A surface crowded with arginines, yet interrupted by exposed hydrophobic side chains and stretches of open backbone, asks a binder to reconcile charge, shape and hydrogen bonding within a small area. Such a site was presented by a NYN domain-containing protein from Mycobacteriales, and the candidate partner was a 66-residue minibinder.

Target sequence: MTTTPIASVKAGRHRCTRPRTLHLIDLENLLGGRIDPHAVATLWNHYRELTAMRWDDHVIVAVSRRHALDTFTALPATVQRVVGPNSPDGADHALLDAIDIDWAARRFGQVIVATGDHIFTDTARRLAATGLQLVQVLGLGYTATDLYHQCPTQLHLPTPRRRAPHPVAAAAAA

Starting binder sequence: MERYLFEYNDYNILVEIEELGSGSVLLHYFARRSDDDDFGVEVSEVTEYVDFDDADLDKVIEAVES

The predicted pose of the binder on its target:
């Protein structure tokens, strides 16, 4: 038996039935490895519109150390910023380490997995197993089949469809 | 989890009530000025009973502005 609250002062207040959304953003994947402040700002504006982002959502953005300054100066101060080492997948692992599955299930009703990178597949599966609604956002990076199928819904950022970027081309565009 | 969304003193307020078991609850307050277009600020409180009034909301607003 749960204890009964002494008093409720919720009368006359609007009950909100729309749950909060957790946004997990692998920015390097969405931008296809091309990171500069203009690209980040443009992506951010498109992302907010695409996902109908609300003021009470929670956003976690992960990047490798070499991209932190260019990324974080283009994002709102309230975005949770996670920095990984410059090693391969360093940003991805930092993002995965920032996720507490039980916390996400308690505080949110929807998780947006903004990446195509297969390294997120197991975490997406675990999030889905808690009953969270999964939505995938796809950008310029490659899209792994197992992650794609783990998410029942996909949204595509309004960038031109491209083949996977070559490392030289991504560096040259900066 | 119960959620209440309302305006108070030019702020948008969201209150989430998370039951922790054994009669304890955690109140999560999110507040943003109604004319702001950025994210809200979260303030959390642990209470034995669900009870909040204008004094509690005033403290939340003060914490957000500080």

Structures and outcomes alike were computed, so every verdict came from a prediction and none from an assay.

At the outset, the binder's first strand made backbone hydrogen bonds with target His14 and Cys16. Its second and third strands covered target Trp55 and set glutamates against target Arg20, Arg106 and Arg107, while a loop carried binder Phe39 into a largely hydrophobic patch. Each step was judged against the incumbent, the best design up to that point.

The first step combined E16R and F52R, and the variant was far less likely to bind, by the model. Binder Glu16, in the second strand, had formed salt bridges with target Arg20 and Arg107, and binder Phe52 had rested on target Val9. The variant could not be placed reliably. Repulsion between arginines was a plausible cause, although the loss of the aromatic loop residue may have contributed.

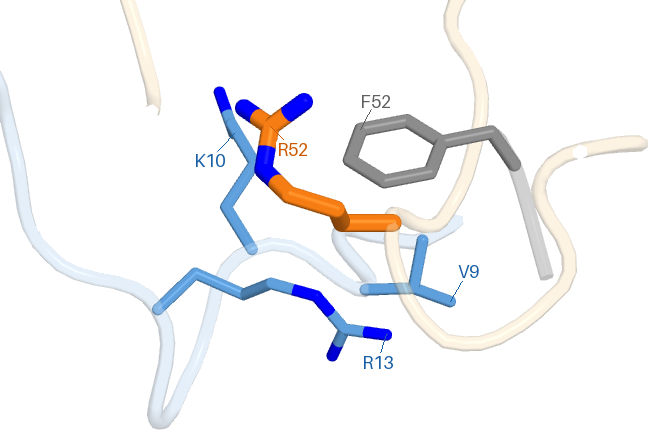
F52R, laid onto the earlier pose near target Val9, Lys10 and Arg13, with the old side chain gray, the new one orange and target residues blue. Each close-up shows one of several predicted models, with close polar atoms joined by dashes; only those that persist from model to model count as bonds in the text.

R3Q and Y4L, both in the first strand, ranked far lower than the incumbent. Binder Arg3 had lain against target Cys16 and Pro19, and binder Tyr4 against target Lys10, Arg13 and Arg15. No dependable pose emerged. Two smaller side chains may have left this strand poorly supported, but their effects could not be separated.

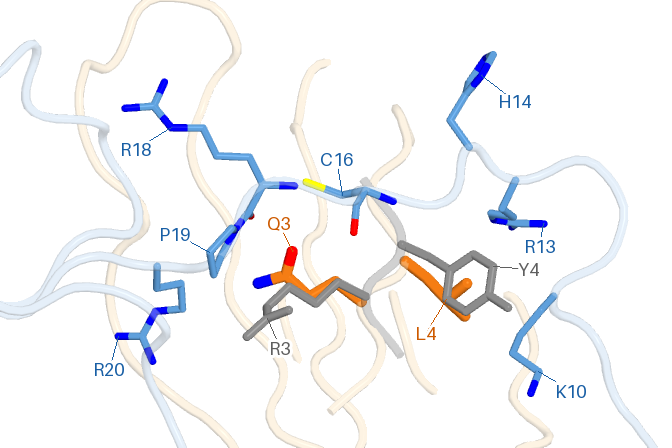
R3Q and Y4L, laid onto the earlier pose near target Lys10, Arg13, Cys16 and Pro19.

With N12D, G21P and F39L, the modelled interface improved greatly, and this variant became the incumbent. Binder Phe39 had touched target Trp44, Met53, Trp55, Val59 and Thr78. Leucine settled among target Asp57, Val59, Thr78 and Val79, with a backbone hydrogen bond to Thr78. Binder Asp12 met target Trp55 as the asparagine had, and binder position 21 stayed clear of the target. A better fit of the branched side chain was an attractive explanation, though the added negative charge or a stiffer proline loop could also have helped.

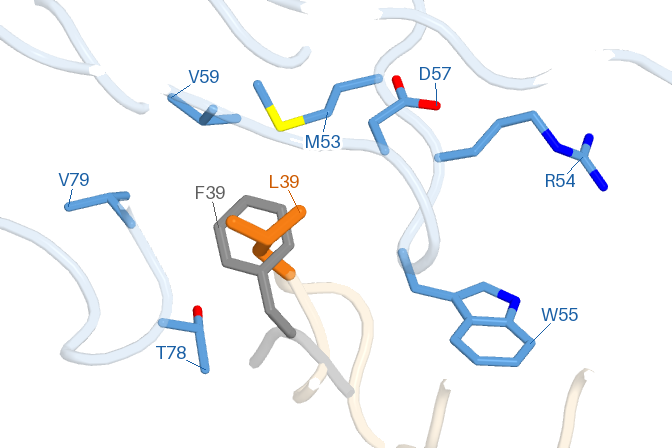
F39L amid target Trp55, Asp57, Val59, Thr78 and Val79.

The next step, E2D with E18D and H28E, left the ranking essentially unchanged and was not retained. Binder Asp2 formed a salt bridge with target Arg15, and binder Asp18 and Glu28 both paired with target Arg107, Asp18 also keeping target Arg106. However, binder Glu16 and Glu42 lost their bridges to Arg107. The acids seemed to be exchanging a shared partner with little net gain.

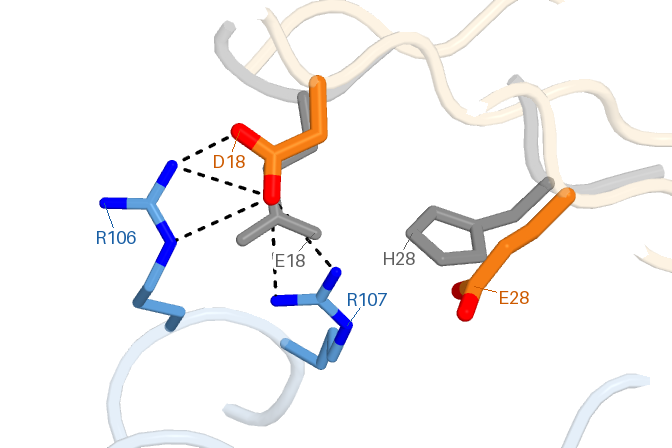
E18D and H28E beside target Arg106 and Arg107.

F6V with R32K was disfavored by the calculation. Binder Val6 still touched target Arg13, as the phenylalanine had, and binder Lys32 took over the arginine's contact with target Trp55. Elsewhere, the bridge from binder Glu16 to target Arg107 disappeared. An aromatic ring offers a guanidinium group a broad face that valine lacks, which may have mattered here.

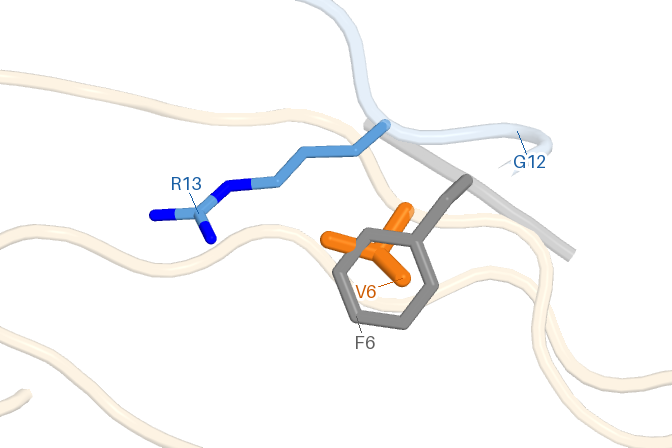
F6V next to target Gly12 and Arg13.

Paired instead with E2D, F6V again ranked lower. Binder Asp2 turned a glancing contact with target Arg15 into a salt bridge, and Val6 remained against target Arg13, but binder Phe30 lost target Trp55, and binder Glu16 and Glu42 released target Arg107. As the replacement common to both setbacks, F6V was the likelier cause.

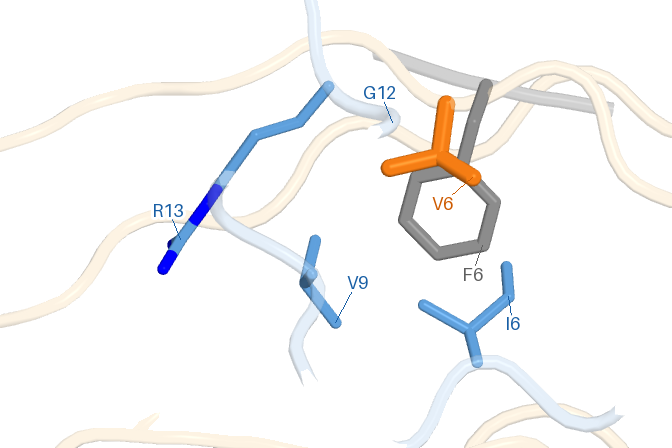
F6V with target Ile6, Val9, Gly12 and Arg13.

F30I and R32K, in the third strand, made the design more likely to bind, by the model, and both passed into a new incumbent. Binder Ile30 kept the phenylalanine's contacts with target Arg20, Trp55 and Asp56, and Lys32 stayed on target Trp55. Nearby, binder Glu16 came to lie against target Arg20, binder Glu18 added a bridge to target Arg107, and binder Arg3 moved its hydrogen bond from the backbone of target Arg18 to that of Arg107. Smaller side chains may have let the sheet settle more closely, though neither replacement was tested alone.

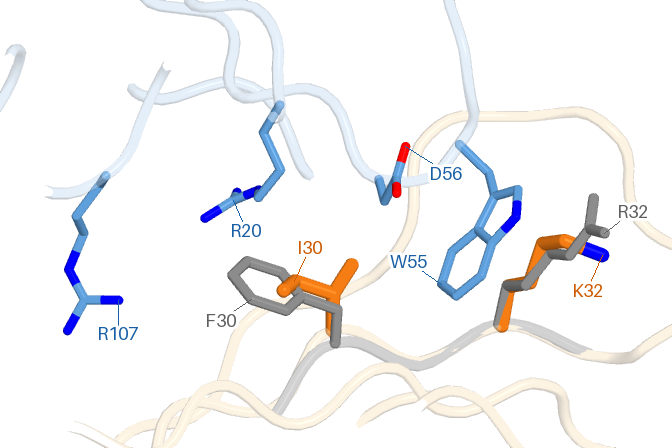
F30I and R32K facing target Arg20, Trp55, Asp56 and Arg107.

The calculation was indifferent to H28E with D38E, and the incumbent stood. Binder position 28 only grazed target Arg107 with either side chain. In the loop, binder Asp38 had leaned on target Pro76, whereas glutamate brushed target Arg48 and Trp55. Both positions appeared peripheral.

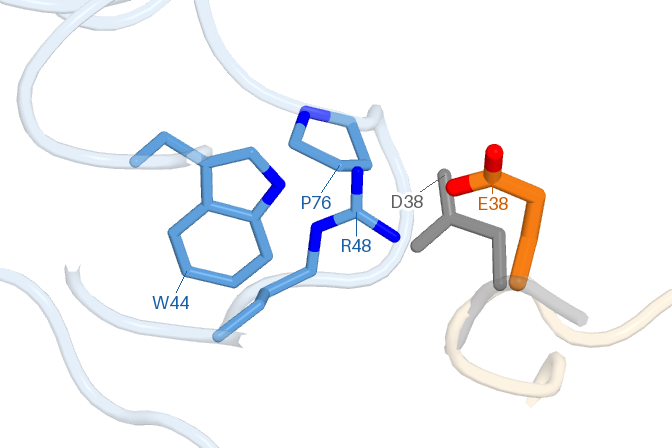
D38E near target Trp44, Arg48 and Pro76.

The modelled interface deteriorated sharply with L14V and L39E. Binder Leu14, in the second strand, had reached target Cys16, Arg20, Trp55 and Asp56, but valine reached only Trp55. Binder Glu39 preserved the backbone hydrogen bond to target Thr78 while losing the leucine's contacts with target Met53, Asp57, Val59 and Val79. Two hydrophobic anchors were thus eroded together, and a carboxylate was probably ill suited to a greasy patch bordered by an aspartate.

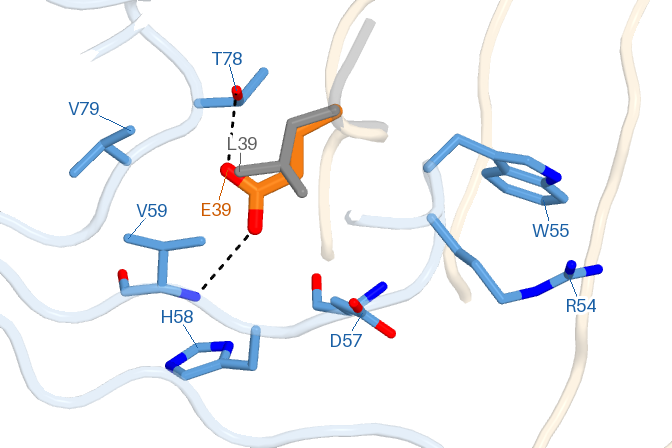
L39E among target Asp57, Val59, Thr78 and Val79.

A step combining D38E, G40A and V41H ranked lower. Binder Glu38 traded target Pro76 for a salt bridge with target Arg48. Binder Ala40 kept the glycine's backbone hydrogen bond to target Trp55 and added a contact with it, while binder His41 touched target Thr78 as valine had. These contacts did not explain the decline, although glycine may have allowed a loop conformation that alanine strained.

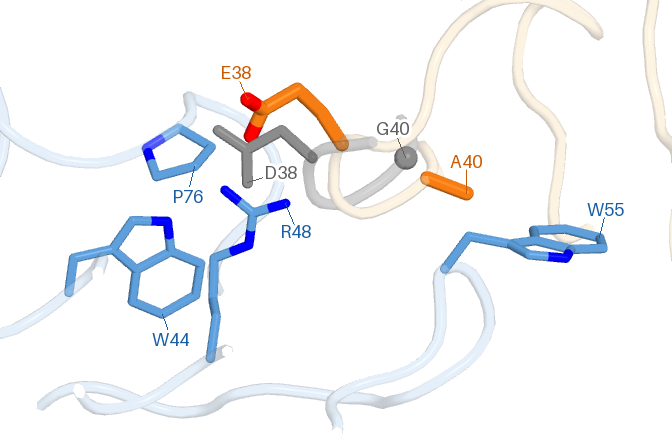
D38E and G40A near target Arg48, Trp55 and Pro76.

E18Q, D38E and E42M were strongly disfavored. Binder Gln18 replaced salt bridges to target Arg106 and Arg107 with a simple contact and a hydrogen bond, respectively. In the fourth strand, binder Met42 still touched target His58 but gave up the glutamate's hydrogen bond to it and its bridge to target Arg20. Binder Glu38 again reached target Arg48, which apparently could not offset the removal of two acids from the arginine cluster.

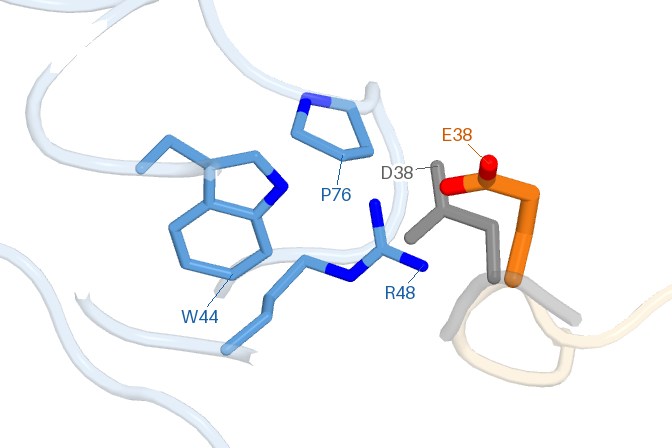
D38E with target Trp44, Arg48 and Pro76.

After R3F and I13V, binding was predicted to be far less likely. Binder Phe3 retained the backbone pairing and side-chain contact with target Cys16, but could not donate the arginine's hydrogen bond to the backbone of target Arg107. Binder Ile30 and Glu42 also lost target Arg20. Since binder position 13 scarcely met target Trp55 before or after, suspicion fell mainly on position 3, where glutamine had also accompanied a large decline.

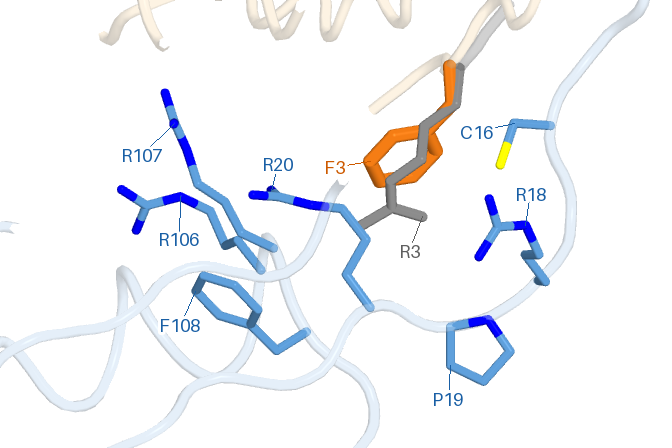
R3F near target Cys16, Pro19, Arg20 and Arg107.

The combination of F6V, D38E and E42I ranked below the incumbent. Binder Val6 stayed on target Arg13, and binder Glu38 left target Pro76 to skim target Arg48 and Trp55. Binder Ile42, with no polar group, lost both the bridge to target Arg20 and the hydrogen bond to target His58, the most evident chemical cost of the step.

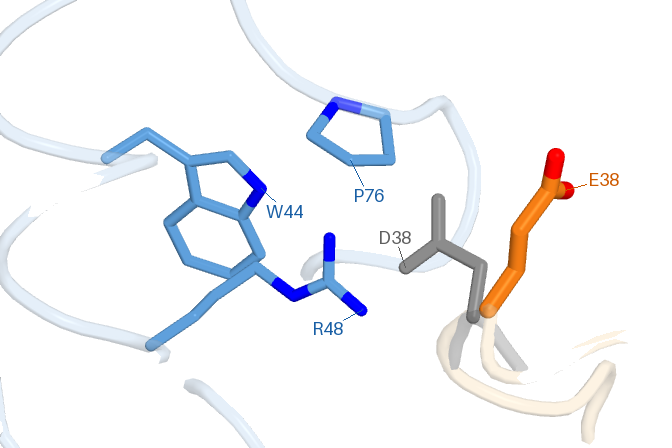
D38E alongside target Trp44, Arg48 and Pro76.

With E42D and V50I, the modelled interface deteriorated. Binder Asp42 kept the negative charge but lost the bridge to target Arg20 and was left in only faint contact with target His58. Binder Val50 had been marginal, near target Pro5 and Ile6, and isoleucine made no lasting contact. The result suggested that charge at position 42 was insufficient without the reach of one more methylene.

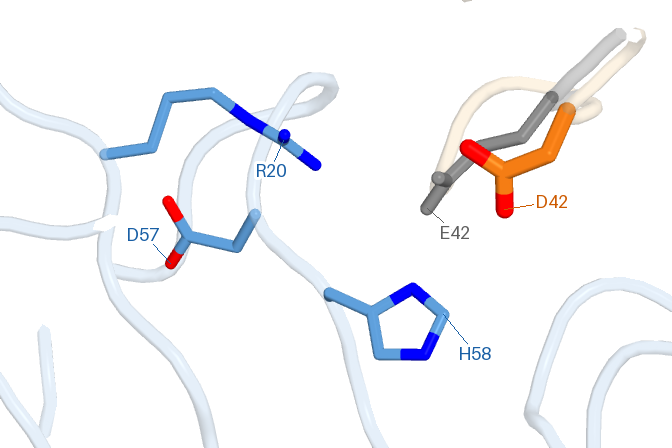
E42D beside target Arg20, Asp57 and His58.

D38E and E42I, this time with binder Phe6 intact, were again disfavored. Binder Glu38 bridged to target Arg48, while Ile42 once more forfeited the polar links to target Arg20 and His58. Because D38E had been tolerated alongside H28E, E42I was the more probable liability, and the pair evidently did not need F6V to fall behind.

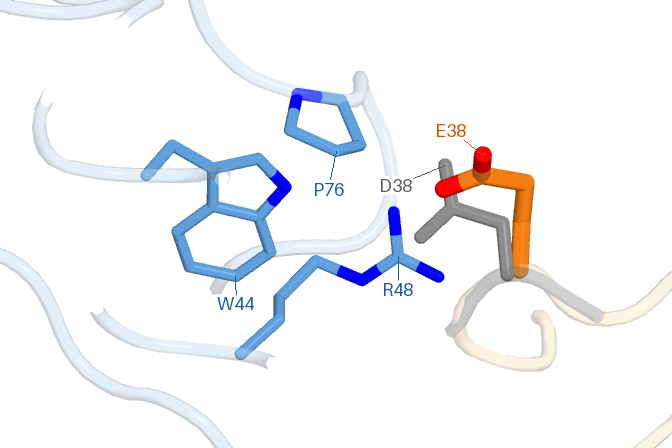
D38E in relation to target Trp44, Arg48 and Pro76.

E2A with L39S ranked far lower. Binder Glu2 had lain against target Arg15, and Leu39 had filled the patch around target Met53, Val59 and Val79. The variant found no convincing position on the target. Serine, like glutamate before it, offered little nonpolar surface for that patch, although the loss of the acid at position 2 may have shared the blame.

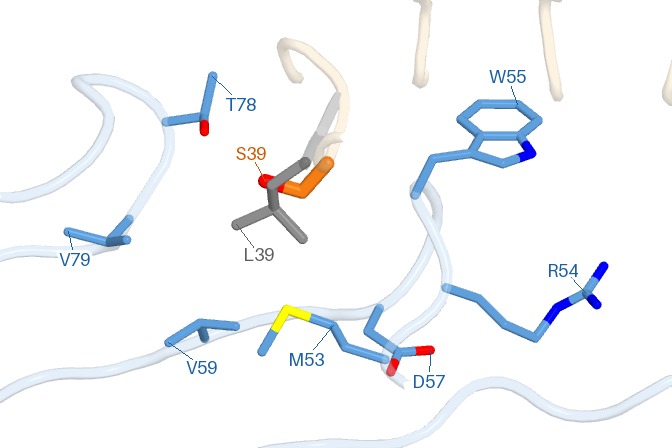
L39S, laid onto the earlier pose near target Met53, Val59, Thr78 and Val79.

Y4M, L5D and E42Q together made no appreciable difference to the ranking and were not adopted. Binder Tyr4 had contacted target Ala7, Ser8, His14 and Arg15, whereas methionine only skirted the strand-pairing segment. Binder Asp5 lost the leucine's contact with target Trp55 but kept its backbone hydrogen bond to target His14. Binder Gln42 gave up the bridge to target Arg20 yet, unlike methionine, isoleucine or aspartate, retained the hydrogen bond to target His58. That bond may therefore have mattered more than the charge.

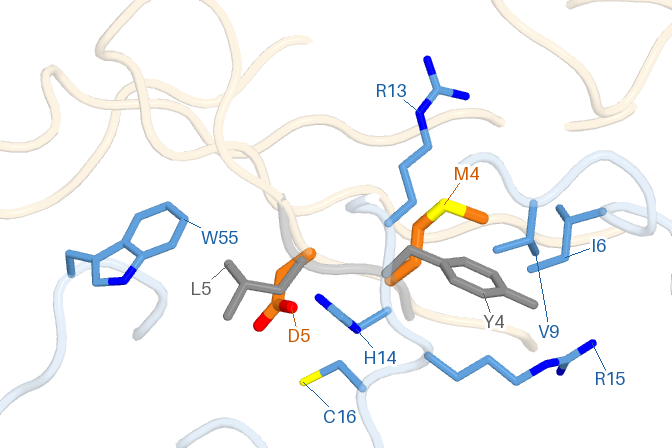
Y4M and L5D near target Arg13, His14, Arg15 and Trp55.

F6E with G40N was strongly disfavored by the calculation. Binder Glu6 added a salt bridge with target Arg13, but binder Asn40 replaced the glycine's backbone-to-backbone bond with a different hydrogen bond to the main chain of target Trp55. Binder Leu5 also lost Trp55, and binder Arg3 lost target Arg107. A disturbed loop, the missing aromatic ring, or both could have outweighed the new ion pair.

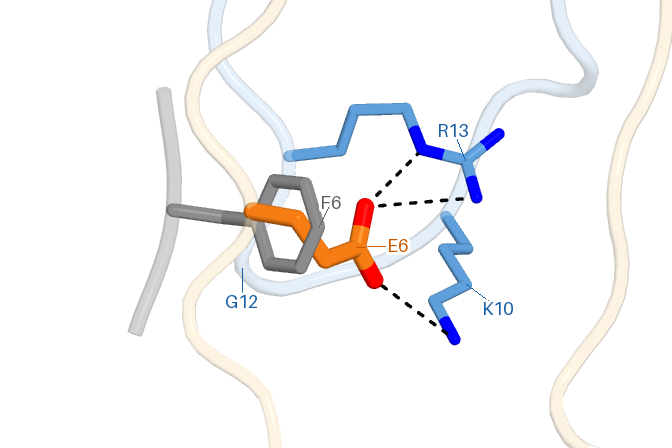
F6E near target Lys10, Gly12 and Arg13.

The best design overall was the incumbent established in the seventh step, carrying N12D, G21P, F30I, R32K and F39L. It ranked far above the starting binder, and its interface was predicted with confidence.

Final binder sequence: MERYLFEYNDYDILVEIEELPSGSVLLHYIAKRSDDDDLGVEVSEVTEYVDFDDADLDKVIEAVES

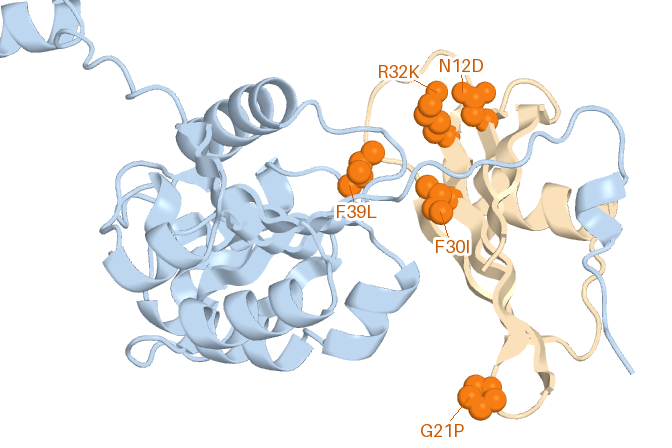
The whole final complex, with the target pale blue, the binder pale orange and the side chains that differ from the start as orange spheres.

Since replacements always came in groups, the preferences of this site remained inferences. The predictions favored a binder whose first strand paired with target His14 and Cys16, with Arg3 donating a hydrogen bond to the target backbone and Phe6 lying against target Arg13. They favored aliphatic side chains at the center: binder Leu14 and Ile30, with Lys32 alongside, over target Trp55, and binder Leu39 against target Val59 and Val79, followed by Gly40 for backbone bonding to Trp55. Around this core, they favored acids at binder positions 16 and 18 for target Arg20, Arg106 and Arg107, and glutamate or glutamine at position 42, long and polar enough to engage target His58.

The calculations argued against polar residues at binder position 39, a shorter side chain at 14, any tested substitute at 3, 6 or 40, a positive charge at 16, and a short or nonpolar residue at 42. Extra salt bridges from binder positions 2, 6, 28 or 38 brought no predicted gain, even on so basic a surface.